# Substitutions in a helical minibinder against a bacterial methyltransferase domain-containing protein

Target sequence: MKHIRKLYEHLGVDKYYKDYGNQYQNPHNQQIEELITKNKNRLDYSSVLDFCAGGGEISWVLQELGYTSFTGSDPYTHQLYKKNLAQQCYQWSFDDVIKGKLTGKYSCIISSFAMHLCDEQKLYPLVIQLFQHSKSLVILTPHKRPELENINGVELDFIDYVFTEKGKKVFLKHYKYSF

Starting minibinder, 64 residues: MSIDEEDLTEEQKKFLKRFKNYFLNVVKYIEKYGGSDKNKPEAIEIAFVLFIKLLENFLKFFKK

Co-folded model of the target and the binder:
Amino acid sequence: MKHIRKLYEHLGVDKYYKDYGNQYQNPHNQQIEELITKNKNRLDYSSVLDFCAGGGEISWVLQELGYTSFTGSDPYTHQLYKKNLAQQCYQWSFDDVIKGKLTGKYSCIISSFAMHLCDEQKLYPLVIQLFQHSKSLVILTPHKRPELENINGVELDFIDYVFTEKGKKVFLKHYKYSF
Amino acid sequence: MSIDEEDLTEEQKKFLKRFKNYFLNVVKYIEKYGGSDKNKPEAIEIAFVLFIKLLENFLKFFKK
């Protein structure tokens, strides 16, 4: 409550509504934590980009696990991420990434519940650009789609999952860029 | 000299496989979206940006 009021005062009503309208309303925070933790010995978290980071749910787990090199990216919540995590968060949109504005090299790019927001015709060039910055892309999603295996050089390495309280699956899909 | 199957190092061969795959992915994108009357201008612009990025990576790699 104190934190929410302070944030409200700093960000203003309109931005608070856009940025915090869904704060703590990601119903999958537990599943995100379980999946990221469960797979820490199979994935390289040494330099992570939390892509479409939202409030930083993935980054919180990485921080709890003791990792110190992670960066966010979200066109709408980048200021909230910076406040919550005390880490860099870039304001890159999907179009910004497609146009080549993404910088850095990462051991892993992780994105939760966001890739379905990318227009179908833009998903392919988005993924092509992400793989210029990492050989490892991790997608957390309740969906079996998208199927990124159709992109040359991209391989689905493994799928893991956990269950929600309602018995529905949340997947972790690890894609590798093979060269 | 022994049989010399390639003039390229292993690192260079790996880069050229990535270059080829990237190029083919851009061609595949154009084939899928470049014929649409409504999407064609945007798809061509995106393909151009992707090709420019590919060429930049090529130059950077071979400049050592």

The site on the target, a bacterial methyltransferase domain-containing protein, comprised helical stretches at D95–K99 and Q121–Q132, the N150–G153 loop, strand residue Y177 and terminal F179. Below, residues numbered 95 or higher belong to the target, and all others to the binder.

Every structure and binding outcome here was computed; none was measured. Each trial modified the best design so far, called the reference. The first reference was the starting design, which could not be placed reliably on the target.

## 1. Y22->F/I46->V

Predicted binding was essentially unchanged by Y22->F/I46->V, and the reference was retained. The pair removed a hydroxyl from binder helix 1 and a methyl group from helix 2, but neither design had a dependable pose from which to read contacts.

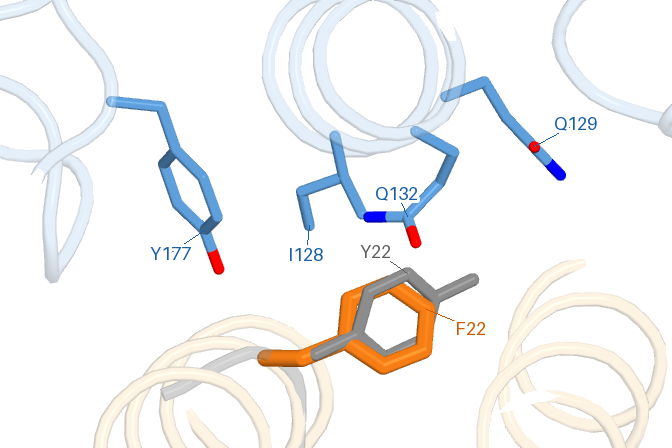
Binder Y22->F, with the old side chain gray, the new one orange and target I128, Q129, Q132 and Y177 blue. Here and below, any dashes link polar atoms that lie close in one sampled model; only those that persist from model to model count as bonds in the text.

## 2. N25->W/Y29->L

The helix 1 pair N25->W/Y29->L ranked worse and was dropped. A small amide became a bulky indole and a phenol became aliphatic, yet the more hydrophobic surface did not settle the binder's placement.

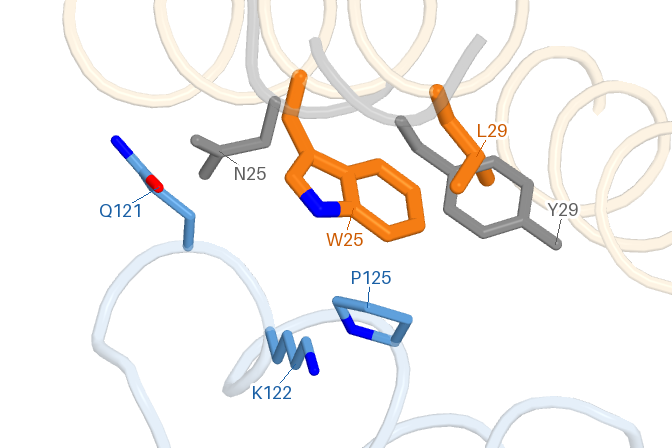
Binder N25->W/Y29->L near target Q121, K122 and P125, with the old binder superimposed on the new pose.

## 3. Y33->Q/L50->P

Y33->Q/L50->P was computed to be unfavorable and was discarded. Proline lacks a backbone NH and may have disturbed helix 2, although helix 1 also lost an aromatic ring. Docking remained uncertain.

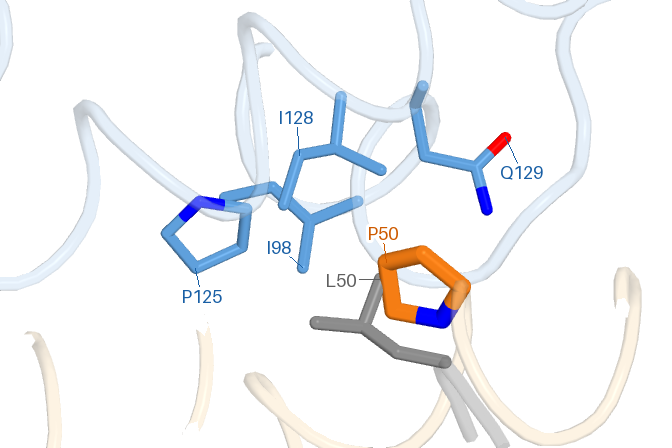
Binder L50->P with target I98, P125, I128 and Q129.

## 4. Y29->H/K53->E

Predicted binding was reduced by Y29->H/K53->E, so the reference stood. The ring at 29 shrank and the charge at 53 reversed, with no trustworthy contacts to show which mattered.

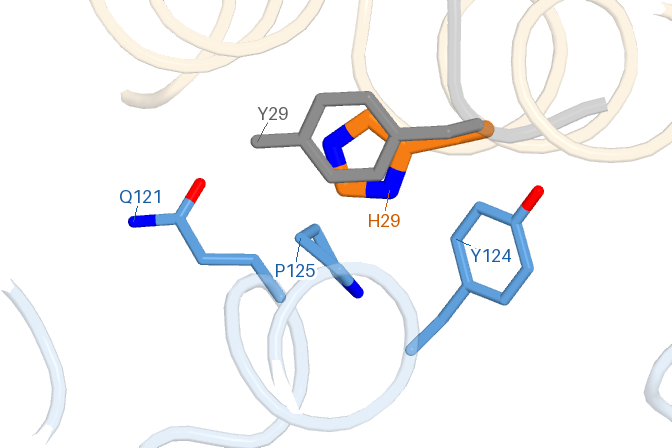
Binder Y29->H beside target Q121, Y124 and P125.

## 5. L24->P/E42->Y

L24->P/E42->Y ranked worse and was set aside. Proline could have distorted helix 1, or the acid lost from helix 2 could have mattered; the unresolved pose left both possible.

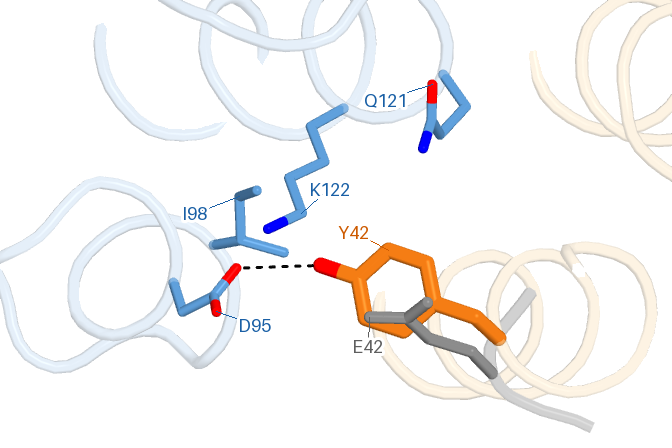
Binder E42->Y with target D95, I98, Q121 and K122.

## 6. Y22->N/K53->Q

With Y22->N/K53->Q, the design ranked about the same and was not adopted. Neutral amides replaced an aromatic ring and a positive charge without defining a binding mode.

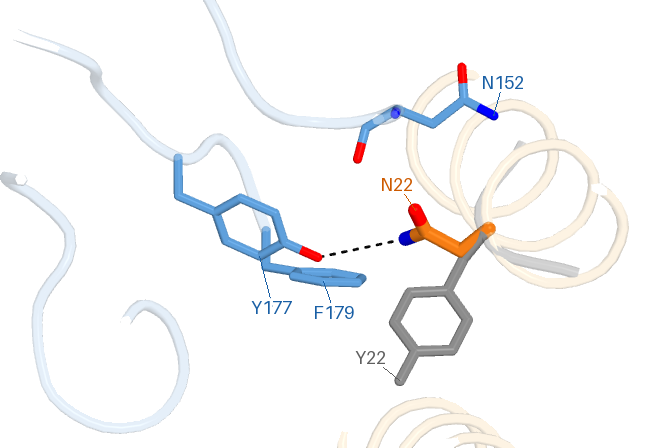
Binder Y22->N near target N152, Y177 and F179, with the old binder superimposed on the new pose.

## 7. L50->D/K53->I

L50->D/K53->I was predicted to weaken binding and was rejected. Aspartate is charged and favors helices less than leucine, a plausible cost in helix 2, but the placement was too uncertain to confirm this.

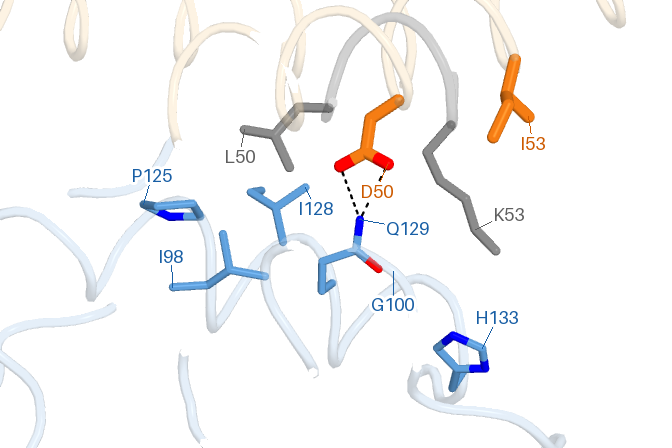
Binder L50->D/K53->I with target I98, P125, I128 and Q129.

## 8. N21->H/I46->L

N21->H/I46->L ranked worse, leaving the reference in place. An imidazole replaced an amide in helix 1, and a side-chain branch shifted in helix 2. No reliable contacts explained the decline.

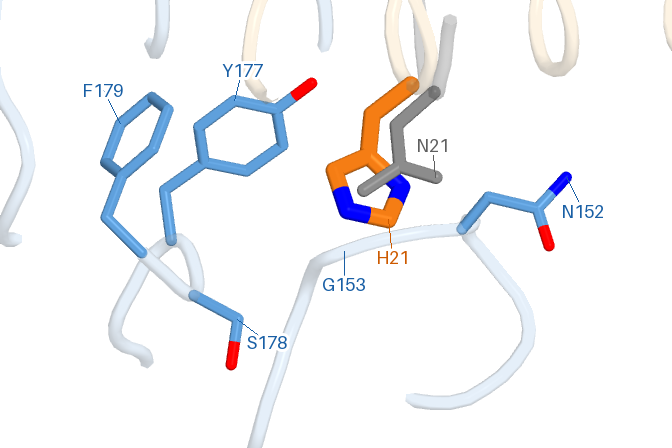
Binder N21->H near target N152, G153, Y177 and F179.

## 9. Y29->T/E42->Y

Y29->T/E42->Y was computed to be unfavorable and was not kept. Helix 1 traded a ring for a short, β-branched side chain, while helix 2 traded an acid for a ring. The binder's orientation stayed unresolved.

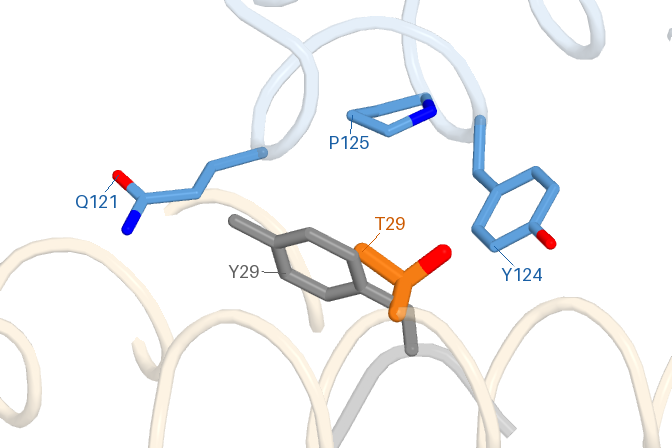
Binder Y29->T beside target Q121, Y124 and P125.

## 10. R18->Y/K53->Q

R18->Y/K53->Q ranked better and became the reference. A credible pose emerged, in which Y18 on helix 1 lay against target Y177 and F179 and hydrogen-bonded to Q132. On helix 2, Q53 hydrogen-bonded to target Q129.

A ring facing aromatics and an amide facing an amide probably suited this patch better than two flexible cations. K53->Q had brought no gain in trial 6, which suggested a role for Y18, though the different partner substitution there prevented firm attribution.

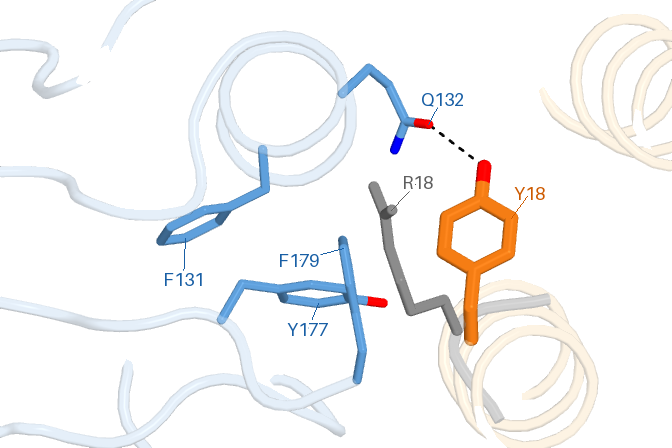
Binder R18->Y with target F131, Q132, Y177 and F179.

## 11. N25->Q/Y33->R

Predicted binding was sharply reduced by N25->Q/Y33->R, and the pair was discarded. In the reference, N25 touched target I128, I151 and N152, hydrogen-bonding to both the side chain and backbone of N152, while Y33 rested on Q121. The variant could no longer be placed with confidence. The longer amide may have fitted poorly, or arginine may have been repelled by target K122.

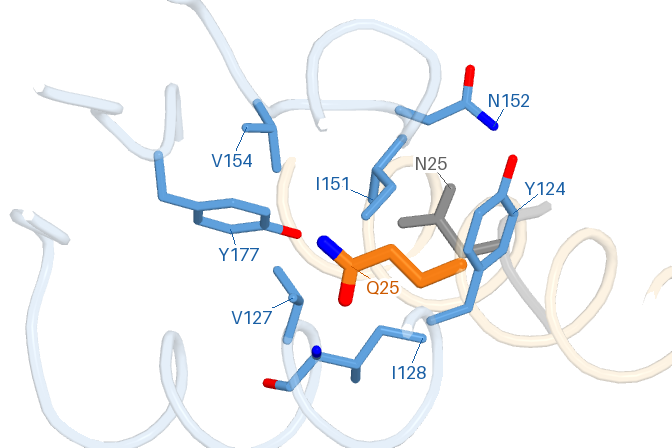
Binder N25->Q near target Y124, I128, I151 and N152, with the variant superimposed on the earlier pose.

## 12. Y29->W/V49->I

Y29->W/V49->I was predicted to strengthen binding, and both substitutions were carried forward. Y29 had contacted target P125; W29 kept that contact, reached Y124 and hydrogen-bonded to the Q121 backbone. Indole's broad face and NH donor seemed well matched to this part of the target helix.

On helix 2, I49 lay against target K99 as valine had, and elsewhere binder F15 gained a contact with F179. The two substitutions' contributions were not separated.

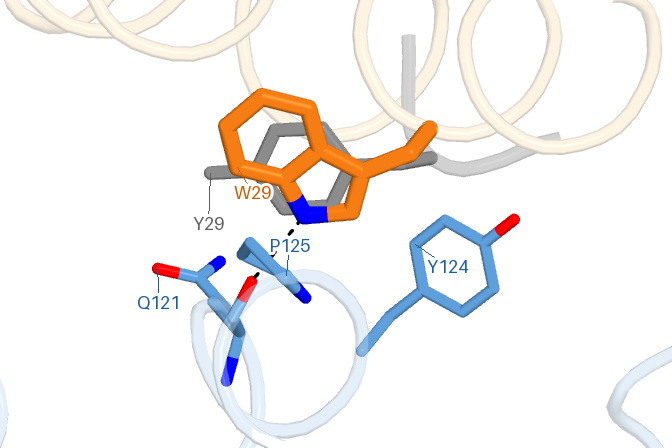
Binder Y29->W beside target Q121, Y124 and P125.

## 13. N25->M/L50->A

N25->M/L50->A ranked far worse and was dropped. N25 had met target Y124 and hydrogen-bonded to N152, while L50 had covered P125 and Q129. Methionine lacks the amide's donor and alanine lacks leucine's reach, so either could explain why the pose became unreliable.

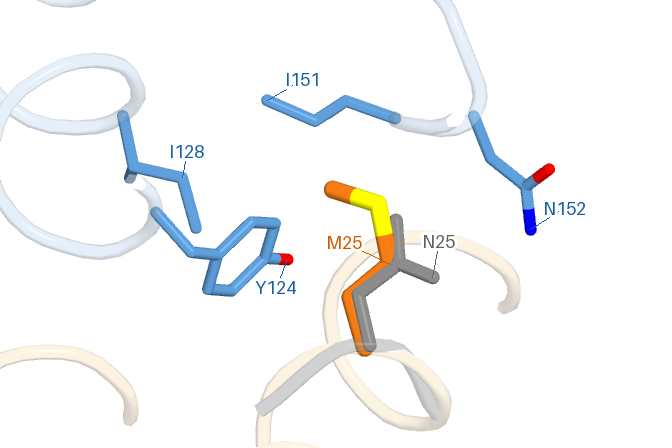
Binder N25->M near target Y124, I128, I151 and N152, with the variant superimposed on the earlier pose.

## 14. N21->H/Y33->W

N21->H/Y33->W was computed to be strongly unfavorable, so the reference stood. H21 retained the contact with target N152 and added F179, while W33 met Q121 and K122 just as tyrosine had. These contacts did not explain the large loss.

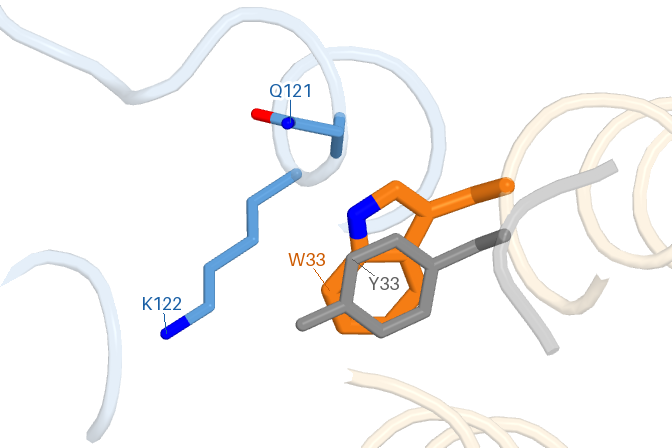
Binder Y33->W beside target Q121 and K122.

## 15. K14->E/N57->K

Predicted binding improved with K14->E/N57->K, giving a new reference. Position 14 on helix 1 only grazed target F179, before and after. On helix 2, the hydrogen bond from N57 to target Q132 gave way to one from K57 to the F179 backbone. Lysine's length and charge may have suited the end of the target chain, though a contribution from E14 could not be excluded.

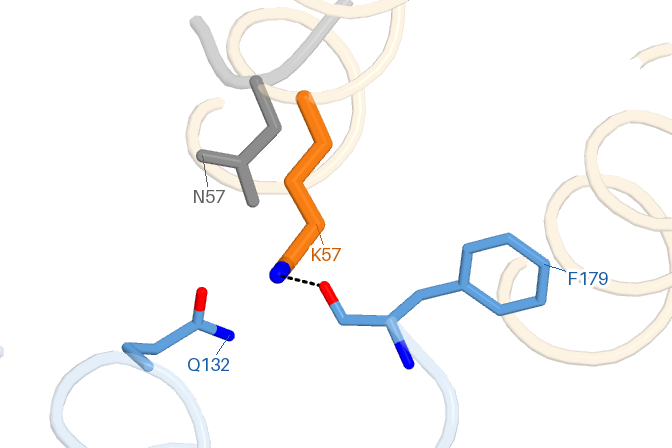
Binder N57->K with target Q132 and F179.

## 16. F15->W/N25->F

F15->W/N25->F was predicted to weaken binding greatly and was rejected. F15 had rested on target F179 and N25 on Y124, but with both helix 1 side chains enlarged, no dependable pose remained. Crowding or the loss of a polar group beside the target loop were plausible causes.

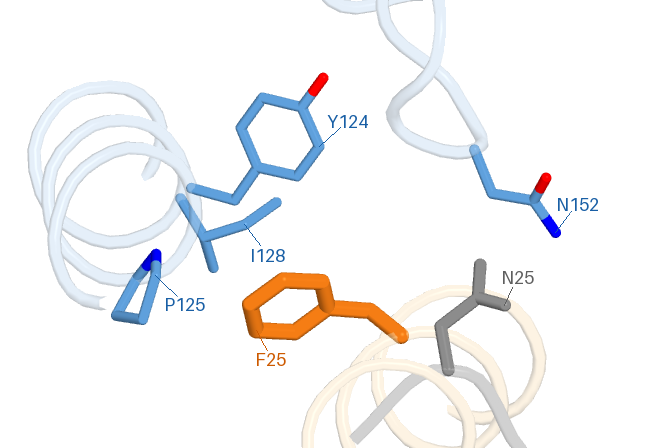
Binder N25->F with target Y124, P125, I128 and N152.

## 17. I49->F/Q53->E

The helix 2 pair I49->F/Q53->E ranked far worse and was not kept. I49 had contacted target K99, while Q53 had hydrogen-bonded to Q129 and touched Q132; the variant's placement was uncertain. Phenylalanine may have been too bulky, and glutamate replaced an amide donor with a charge that is costly to bury.

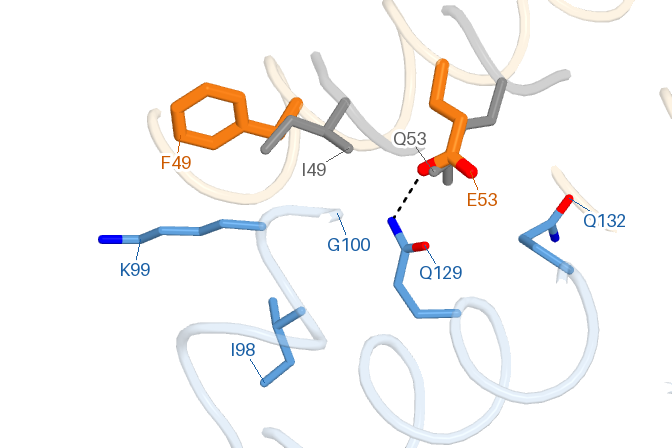
Binder I49->F/Q53->E with target I98, K99, Q129 and Q132.

## 18. Y22->S/N25->Q

Y22->S/N25->Q was computed to be favorable and became the reference. Position 22 exchanged its contact with target I128 for a hydrogen bond to N152. Where N25 had touched Y124, Q25 also reached I151 and hydrogen-bonded to the backbones of N150 and N152. Binder Y18 gained a contact with G153 and a hydrogen bond from its own backbone to N152, and binder V26 met Y124.

The small serine may have let helix 1 approach the loop, whose backbone offered partners for glutamine. The opposite outcome with N25->Q in trial 11 could therefore have reflected Y33->R or the different surroundings, including the bulky Y22.

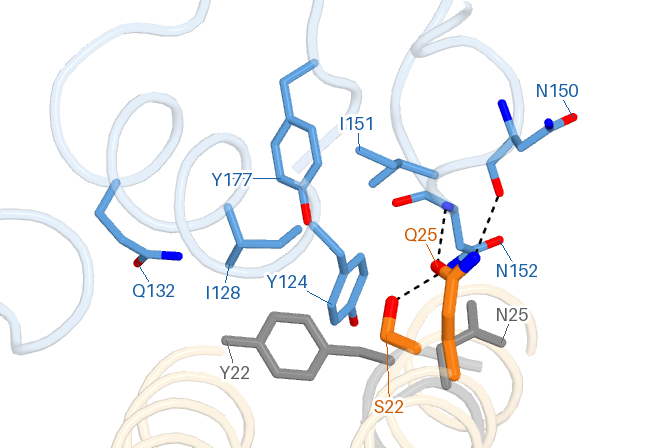
Binder Y22->S/N25->Q with target Y124, I128, N150, I151 and N152.

## The resulting design and the target's preferences

The best design came from trial 18. It carried K14->E/R18->Y/Y22->S/N25->Q/Y29->W/V49->I/K53->Q/N57->K, ranked far better than the start and had a confidently predicted interface.

Final sequence: MSIDEEDLTEEQKEFLKYFKNSFLQVVKWIEKYGGSDKNKPEAIEIAFILFIQLLEKFLKFFKK

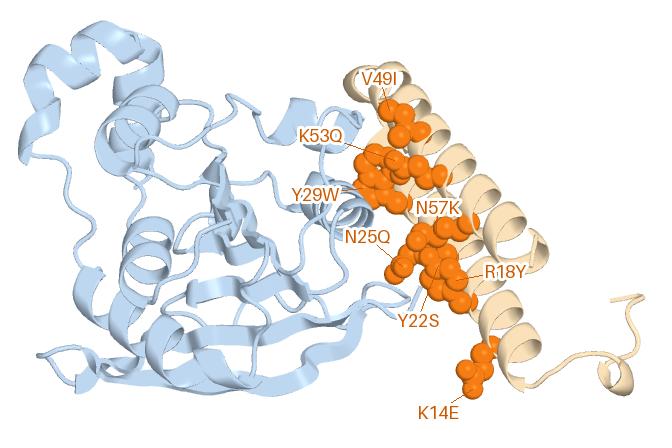
The final complex, with the target pale blue, the binder pale orange and side chains that differ from the start as orange spheres.

On binder helix 1, the predictions favored aromatics flanking a polar center. F15 and Y18 met target F179, with Y18 also hydrogen-bonding to Y177, while W29 covered Y124 and P125 and Y33 lay against Q121 and K122. Between these groups, the neutral polar side chains of N21, S22 and Q25 engaged the loop around N152.

On helix 2, they favored an aliphatic center: I46 against target I98 and P125, I49 against K99, and L50 against I128. Beyond it, the amide of Q53 hydrogen-bonded to Q129 and the long K57 to the F179 backbone. Binder E42 and E45 formed salt bridges with K122 and K99, respectively, although E42 also lay near the like-charged D95.

The predictions disfavored designs with helical prolines, hydrophobic residues at 25, smaller side chains at 29, histidine at 21, phenylalanine at 49, glutamate at 53, or replacements for Y33, E42 or L50. Because every substitution was tested with a partner, these preferences applied most securely to the combinations tried.